Q: What surface of the target does this binder cover? The target is a DUF3575 domain-containing protein from Deinococcus, possibly just one domain of it, and the binder is an 85-residue minibinder.

Target sequence: MTWKRTLALTLVATLTPASAQGVTAWAGLGTEAYLVPTATLGLSADLGQFSDVKVGVRGTAGLALWFDSSAPGPLTLLGADVLFSGATGPLNVYGGPGVAFVPGGGVLMVGAVGGLKGQFGSSSLGWFAEGKLRYAFAAGQGTGLVLPGANLGITYRF

Starting design: NSDDDDEERIRKFESIYESLRRFLKRILEGLKRREDSEDPELIRALISFVEILLEANDFILAFLEDPDSREVLKPHFRVMRAILN

Co-folded model of the target and the binder:
Amino acid sequence: MTWKRTLALTLVATLTPASAQGVTAWAGLGTEAYLVPTATLGLSADLGQFSDVKVGVRGTAGLALWFDSSAPGPLTLLGADVLFSGATGPLNVYGGPGVAFVPGGGVLMVGAVGGLKGQFGSSSLGWFAEGKLRYAFAAGQGTGLVLPGANLGITYRF
Amino acid sequence: NSDDDDEERIRKFESIYESLRRFLKRILEGLKRREDSEDPELIRALISFVEILLEANDFILAFLEDPDSREVLKPHFRVMRAILN
């Protein structure tokens, strides 16, 4: 464990908003682009509610296995989303805008996520199914690509 | 050439999703052995969720194994290479 990882976790913990009411951890598998295998972790906090719509923020970290012959390691994706959620019968529908980037690679992404989530019984453990649509581009280039993504996974409410 | 690189990339994707399928099957077998545990309704729900994950995984593998379907990916991989480089 490097001091950089310890510092990053400490900074995330200390920057949690004082008004946050619920914290949820997310762990998912799927793809961020055209079936590229990706594992993603997330942490979200509820910030408030407007009528029947909850508003929160989520930070994410993912590892995408692109398998480039000139760069054999996984790509790291870091992201942040604003999530609006509400109940639809027995399910919670959520979605919102987000940004992401590949550290050190000069790639930026802007887009949106949307999905369904629910709980496993009365426990803190839940599930989610999420779709993503992002526009990815390299800084200083005039070319970009729309990236469809999808993730399935579990959540844990603290 | 870039087509050979894309074919190798797709083979590696297939290998990852095959490994994930084996892992998910082990998880499913473990859950089924625990169905008579403290909270059988939770275990049944988890079993159903893992079965959905396996169905999604099998769909992806079928897509990647079909030569016509996977050719749809290659133009997008070409642009992704340009953006990432």
């Amino acid at each position: 464990m490097t001091w950089k990882r310890t510092l990053a976790l400490t900074l995330v913990a200390t920057l949690t908003p004082a008004s946050a009411q619920g914290v949820t951890a997310w762990a998912g598998l799927g793809t961020e682009a055209y079936l590229v295998p990706t594992a993603t972790l997330g942490l979200s906090a509820d910030l408030g509610q407007f009528s029947d719509v909850k508003v929160g923020v989520r930070g994410t970290a993912g590892l995408a296995l692109w398998f480039d012959s000139s760069a054999p390691g996984p790509l790291t994706l870091l992201g942040a989303d604003v999530l609006f959620s509400g109940a639809t019968g027995p399910l919670n529908v959520y979605g919102g805008p987000g940004v992401a980037f590949v550290p050190g690679g000069g790639v930026l992404m802007v887009g949106a996520v949307g999905g369904l989530k629910g709980q496993f019984g009365s426990s803190s453990l839940g599930w989610f199914a999420e779709g993503k649509l992002r526009y990815a581009f390299a800084a200083g280039q005039g070319t970009g690509l729309v990236l469809p993504g999808a993730n399935l996974g579990i959540t844990y409410r603290f | 050439n870039s087509d050979d690189d894309d074919e190798e990339r797709i083979r590696k994707f297939e290998s990852i999703y095959e490994s994930l399928r084996r892992f998910l099957k082990r998880i499913l077998e473990g859950l089924k052995r625990r169905e008579d545990s403290e909270d059988p309704e939770l275990i049944r729900a988890l079993i159903s969720f893992v079965e959905i994950l396996l169905e999604a995984n099998d769909f992806i593998l079928a897509f990647l194994e079909d030569p016509d379907s996977r050719e749809v990916l290659k133009p997008h991989f070409r642009v992704m290479r340009a953006i990432l480089n």

A: It covers a largely hydrophobic spread of strands and loops. Binder helix 1 lies against the target loops carrying Leu35 to Pro37 and Leu65 to Phe67. Helix 2 runs from target Phe120 past Trp127 and Leu152 to Leu35, while helix 3 meets target Tyr34, Trp66, Phe137 and Leu145. All structures and binding changes here are computed predictions, not measurements.

Q: The starting sequence is our first working design. What happens in trial 1, with F13Y+Y17K+N85K?

A: It is predicted to bind far more weakly and is dropped. Binder Phe13 normally nestles among target Leu35, Val36, Pro37, Trp66 and Phe67, and binder Tyr17 hydrogen-bonds to the Leu35 backbone. Binder Asn85 only grazes the target. The variant cannot be placed reliably, so its contacts are unknown and no single replacement can be blamed.

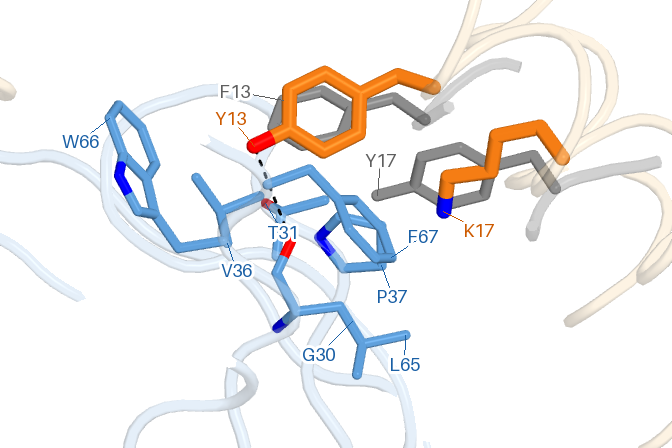
F13Y and Y17K are shown with old side chains gray, new ones orange, and target residues, including Pro37, Trp66 and Phe67, blue. The close-ups each come from a single predicted structure, whose polar contacts are dashed; the text counts only contacts that most of the models share.

Q: How does trial 2, I16V+A45G, fare?

A: The predicted effect is positive, and this becomes the working design. The smaller Val16 keeps isoleucine's contacts with target Pro37, Leu65 and Phe67. Gly45 nearly gives up alanine's contact with target Phe120, while binder Leu46 gains target Leu125 and binder Phe49 gains target Leu152. Less bulk may let the helices settle closer, though neither replacement is tested alone.

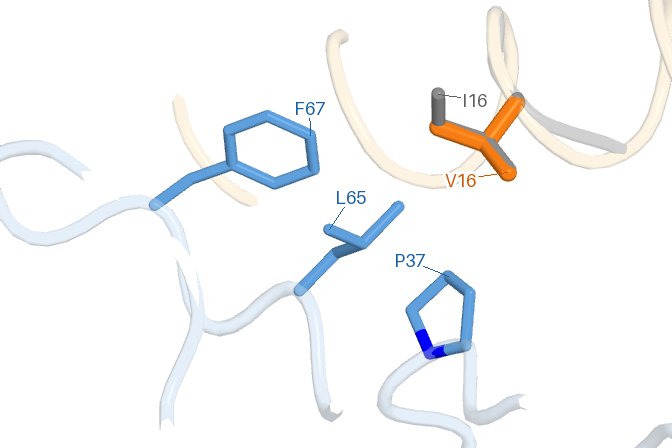
I16V appears beside target Pro37, Leu65 and Phe67.

Q: What about R9H+A56D+F63L in trial 3?

A: The calculation strongly disfavors it, so the working design stays. His9 loses arginine's salt bridge to target Asp68, and its hydrogen bond moves from the target backbone at Trp66 to Phe67. Leu63 still meets target Leu35. Asp56 presses a charge against target Leu152, which alanine hardly reached, and stripping water from that charge may be costly.

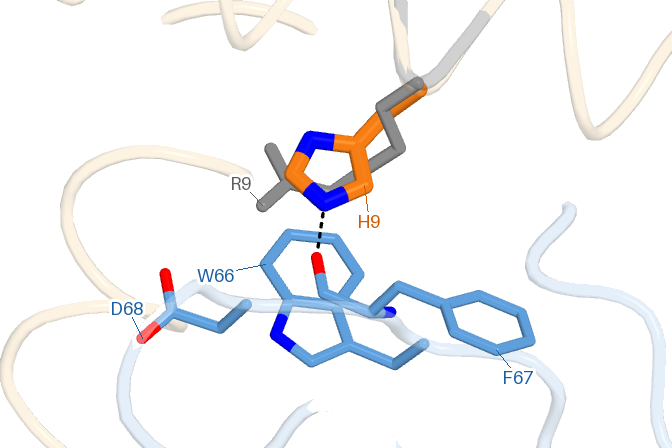
R9H is drawn with target Trp66, Phe67 and Asp68.

Q: Trial 4 brings F13R+L64F+A82Y. What is the result?

A: It comes out far behind in the prediction and is discarded. Arg13 hydrogen-bonds to the target's Tyr34 backbone but lacks phenylalanine's contacts with Leu35 and Phe67. Binder Arg9 and Phe77 both leave target Trp66. Phe64 retains target Leu35 and Tyr82 reaches target Thr143, so a charge among the hydrophobic loops seems the likeliest problem.

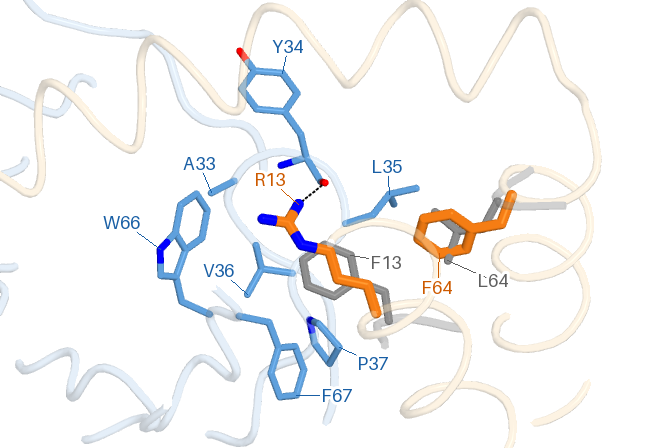
F13R and L64F are shown near target Tyr34, Leu35, Pro37 and Trp66.

Q: And trial 5, R9Y+L46I+F49S?

A: This set is predicted to weaken binding greatly and is not kept. No dependable bound arrangement emerges. In the working design, binder Leu46 and Phe49 together cover target Phe120, Leu125, Trp127, Leu152 and Gly153. A small polar serine would probably leave much of that patch bare, and tyrosine cannot reproduce binder Arg9's salt bridge.

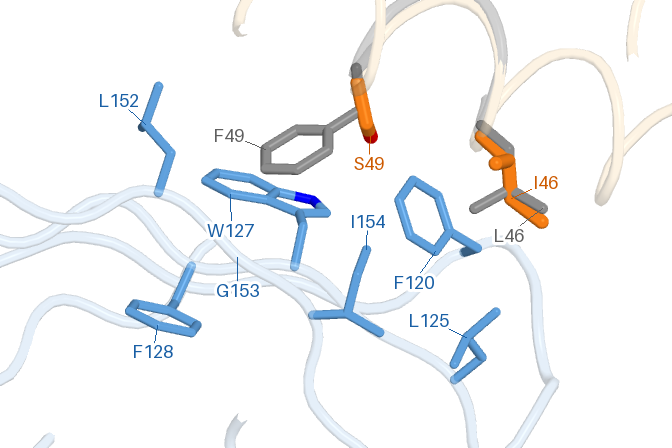
F49S and L46I are laid onto the earlier design's pose beside target Phe120, Trp127 and Leu152.

Q: What does F13T+F77M do in trial 6?

A: Its predicted effect is strongly negative, and neither replacement stays. Met77 preserves contact with target Trp66, but Thr13 touches only target Pro37. Threonine appears too short to bridge the two loops as the phenyl ring does.

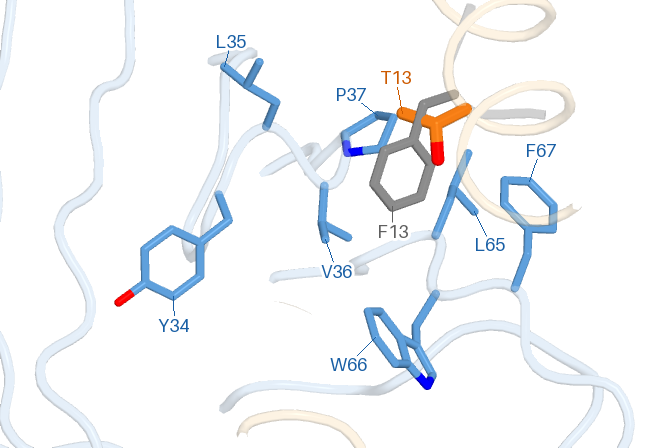
F13T is shown among target Leu35, Val36, Pro37, Trp66 and Phe67.

Q: Where does trial 7, F13Y+L64I, land?

A: It lands far behind in the prediction and is set aside. Tyr13 adds a hydrogen bond to the target's Phe67 backbone but loses Trp66. Binder Arg9 also leaves that tryptophan, and binder Leu20 leaves target Leu29. Ile64 still touches target Leu35, which suggests, without proving, that even an added hydroxyl at position 13 disturbs helix 1.

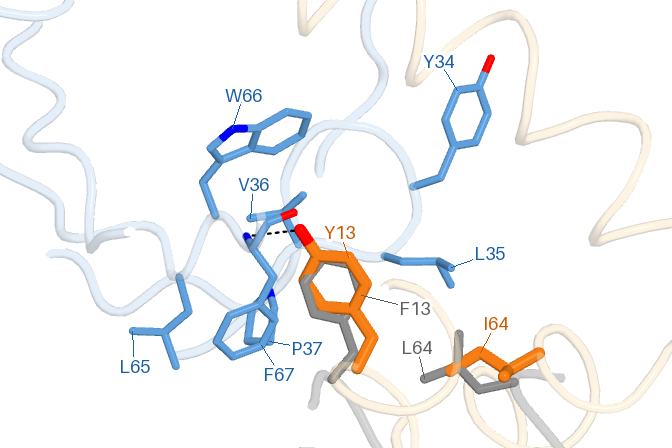
F13Y and L64I appear with target Leu35, Trp66 and Phe67.

Q: How about trial 8, R9Q+L42V?

A: Predicted binding is about the same, and the working design is unchanged. Gln9 stays against target Trp66 and shifts its hydrogen bond to the Phe67 backbone. It loses the salt bridge to target Asp68, but binder Arg81 forms one, perhaps compensating. Val42 touches target Phe120 as leucine does.

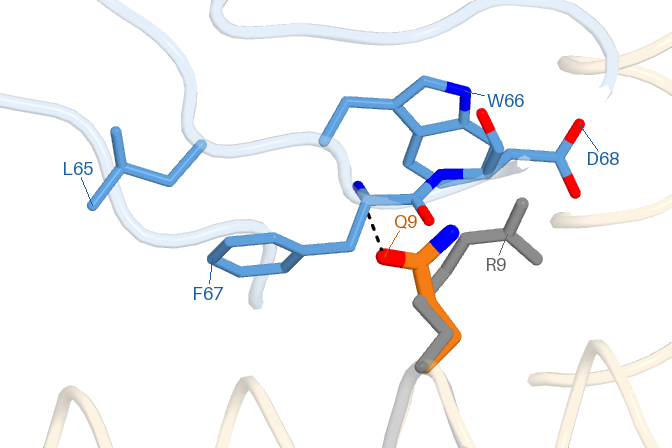
R9Q is shown beside target Trp66, Phe67 and Asp68.

Q: Trial 9 is Y17H+F63D. What follows?

A: The pair is heavily disfavored by the calculation and is dropped. Its position on the target is uncertain, so any explanation rests on the old contacts. Histidine may not reach the target's Leu35 backbone as tyrosine does, and aspartate would put a charge where binder Phe63 covers that same leucine.

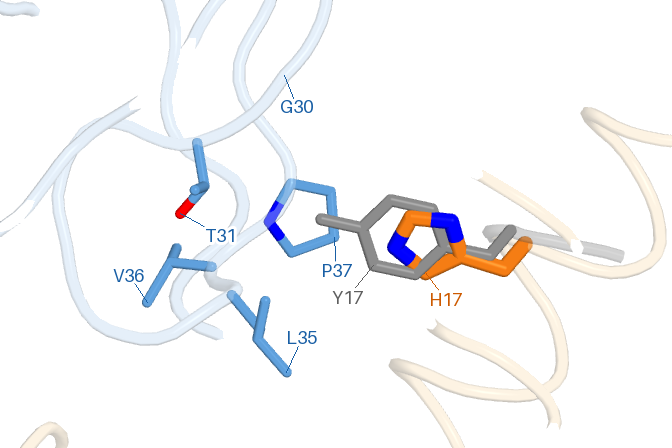
Y17H is laid onto the earlier design's pose near target Leu35, Val36 and Pro37.

Q: What comes of K12W+I83L in trial 10?

A: The variant is predicted to bind much more weakly and is rejected. Binder Ile83 fits among target Val107, Phe137, Thr143, Gly144 and Leu145, whereas Leu83 keeps only Phe137, so branching may matter as well as hydrophobicity. Trp12 keeps target Phe67 and adds Leu65, but binder Phe13 and Val16 lose Phe67. Either replacement could be responsible.

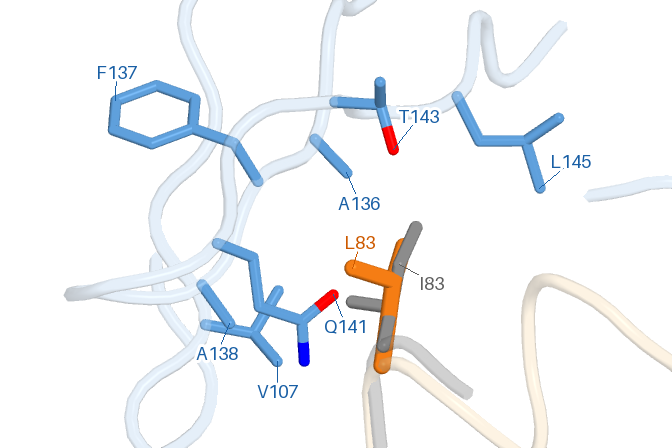
I83L is drawn with target Val107, Phe137, Thr143 and Leu145.

Q: And K12R+H76Y+M80L, trial 11?

A: It comes out roughly level in the prediction and is not adopted. Arg12 retains target Phe67, and Tyr76 retains target Tyr34. Leu80 keeps target Trp66 while giving up methionine's contacts with Ala33, Tyr34 and Leu145. The contacts do not explain why that loss is tolerated.

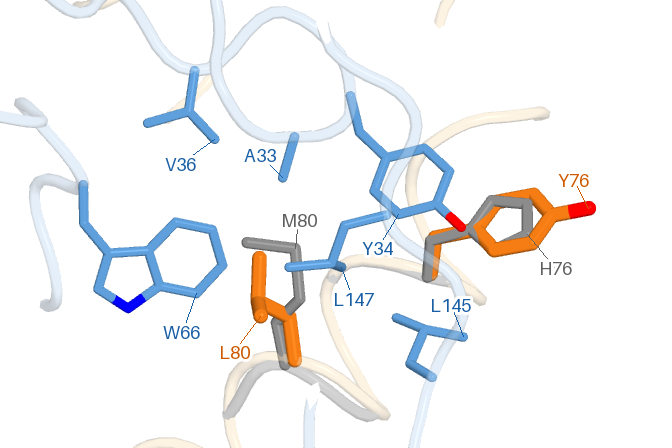
M80L and H76Y are shown near target Ala33, Tyr34, Trp66 and Leu145.

Q: What is the outcome of trial 12, R9Q+Y17F+L46K?

A: The predicted effect is large and negative, so nothing carries forward. Phe17 still touches target Pro37 but has no hydroxyl to bond with the Leu35 backbone. Lys46 brings a charge beside target Phe120 and loses Leu125. Gln9 behaves as in trial 8, where it is tolerated, which points toward the other replacements.

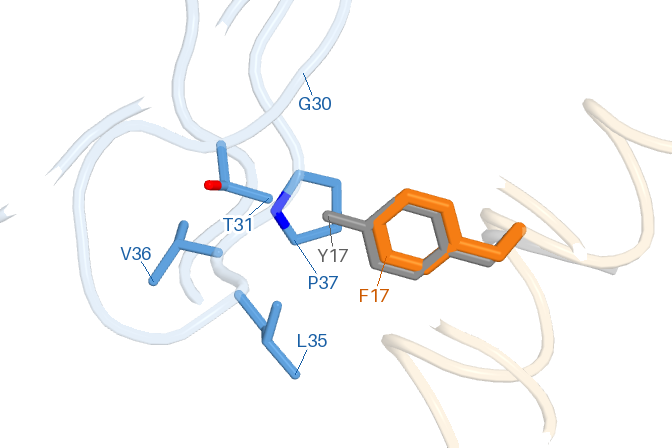
Y17F appears beside target Leu35, Val36 and Pro37.

Q: How does R9W+A82Q do in trial 13?

A: It is predicted to weaken binding sharply and is discarded. Trp9 lies against target Trp66 and Phe67 without arginine's polar bonds, and binder Phe13 loses target Leu35 and Trp66. Gln82 gains a backbone hydrogen bond with target Gln141, and binder Arg81 pairs with target Asp68, apparently without compensating. The bulky indole may crowd binder Phe13 out of place.

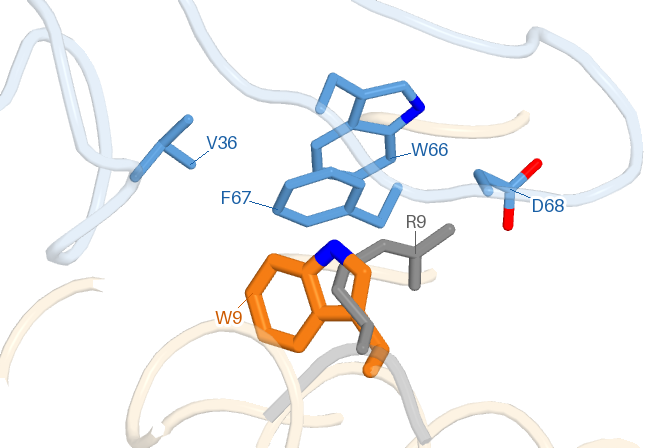
R9W is shown with target Val36, Trp66, Phe67 and Asp68.

Q: What about trial 14, L42M+L53M+F77Y?

A: This variant is predicted to bind more tightly and becomes the working design. Met42 and Met53 keep the leucines' contacts with target Phe120 and Leu152, respectively. Tyr77 holds on to target Trp66 while also touching Tyr34 and hydrogen-bonding to its backbone. Binder Tyr17 takes over from Phe13 against target Leu35, binder Glu41 reaches target Gly121, and binder Met80 leaves target Tyr34. The new hydrogen bond is a plausible cause, but the credit belongs to the set.

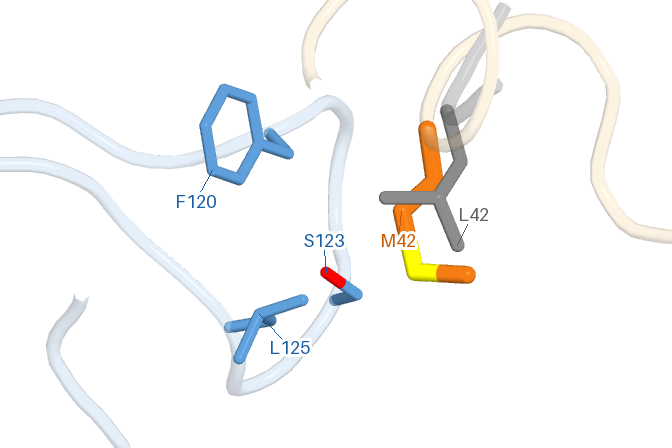
L42M is drawn beside target Phe120, Ser123 and Leu125.

Q: Trial 15 combines F49V+V79I+I83Q. How does it compare?

A: It falls far behind in the prediction and is not kept. There is no trustworthy placement for it. Valine would remove the ring that binder Phe49 sets against target Phe120 and Trp127, and glutamine would bring a polar amide to target Val107 and Phe137. Both seem more disruptive than isoleucine beside target Leu145.

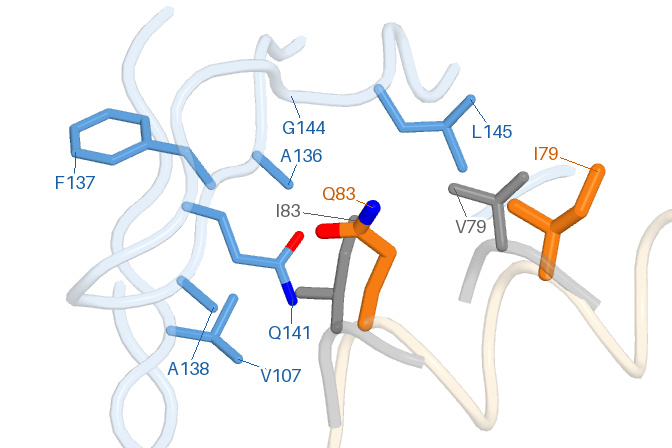
I83Q and V79I are shown near target Val107, Phe137 and Leu145.

Q: And trial 16, V79L+A82K?

A: The calculation favors neither version, so the working design stands. Leu79 touches target Leu145 as valine does. Lys82 gains a backbone hydrogen bond with target Gln141, which alanine only brushes, while binder Ile83 loses target Ala138. These small shifts may cancel.

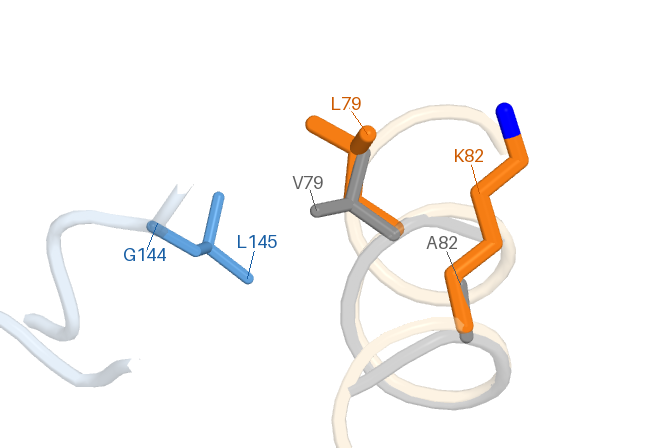
V79L and A82K appear with target Gly144 and Leu145.

Q: What happens with K12R+Y17I in trial 17?

A: Binding is predicted to be far weaker, and the pair is dropped. The bound geometry is unresolved. Since K12R is tolerated in trial 11, suspicion falls on Ile17, which lacks both the ring that meets target Leu35 and Pro37 and the hydroxyl that bonds to the Leu35 backbone.

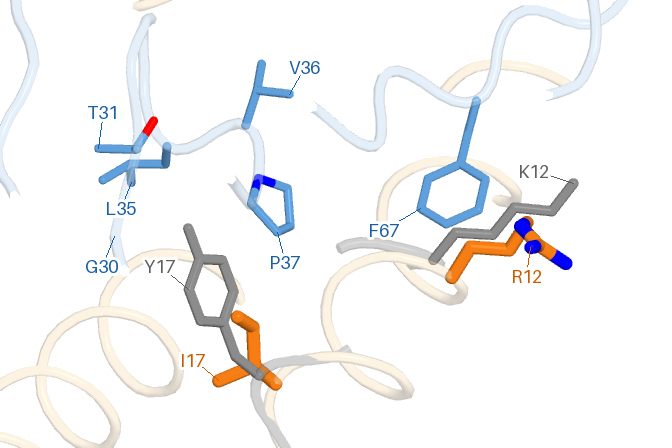
Y17I and K12R are laid onto the earlier design's pose near target Leu35, Pro37 and Phe67.

Q: How does trial 18, M42V+H76Y, turn out?

A: The predicted effect is about neutral, and neither replacement is adopted. Val42 maintains contact with target Phe120. Tyr76 keeps target Tyr34 and adds Leu145, and binder Met80 regains target Tyr34, yet these extra contacts bring no clear predicted benefit.

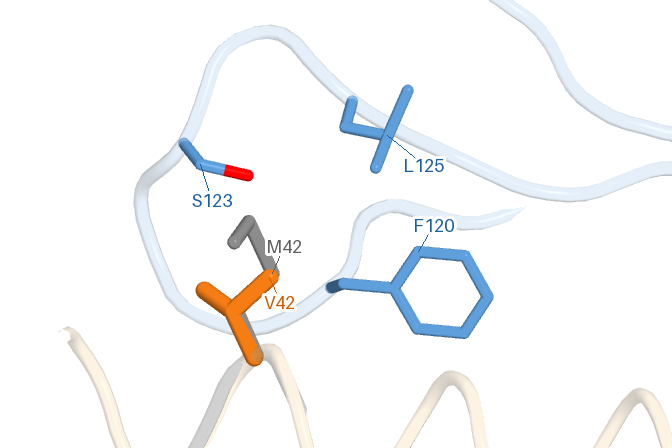
M42V is shown beside target Phe120, Ser123 and Leu125.

Q: Which design is best overall?

A: It is the working design from trial 14, carrying I16V+L42M+A45G+L53M+F77Y. It is predicted to bind far more tightly than the start, with a confidently modelled interface.

Final design: NSDDDDEERIRKFESVYESLRRFLKRILEGLKRREDSEDPEMIRGLISFVEIMLEANDFILAFLEDPDSREVLKPHYRVMRAILN

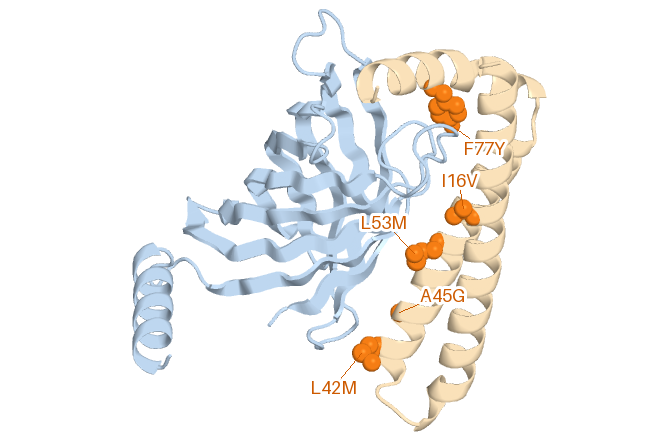
The whole final complex is shown with the target pale blue, the binder pale orange, and side chains that differ from the start as orange spheres.

Q: So what does this target want from a binder?

A: The predictions favor closely fitted hydrophobic side chains, supported by hydrogen bonds to the target's loop backbone. Because the replacements come in groups, each position's role is an inference. The binder's main anchors appear to be Phe13 between the loops, Tyr17 bonding to target Leu35, Leu46 and Phe49 over the patch around target Phe120, and Ile83 against target Val107 and Phe137. The favored sets add a tyrosine at 77 that reaches the target's Tyr34 backbone, smaller residues at 16 and 45, and methionines at 42 and 53.

The predictions leave some freedom elsewhere on the binder: arginine or glutamine at 9, lysine or arginine at 12, histidine or tyrosine at 76, and alternative nonpolar side chains at 42, 79 and 80. They argue against replacing Phe13 or Tyr17, even with similar rings, and against shrinking Phe49, reshaping Ile83 or putting an aromatic residue at 9. They also favor keeping charges away from binder positions 13, 17, 46, 56 and 63, which face hydrophobic parts of the target.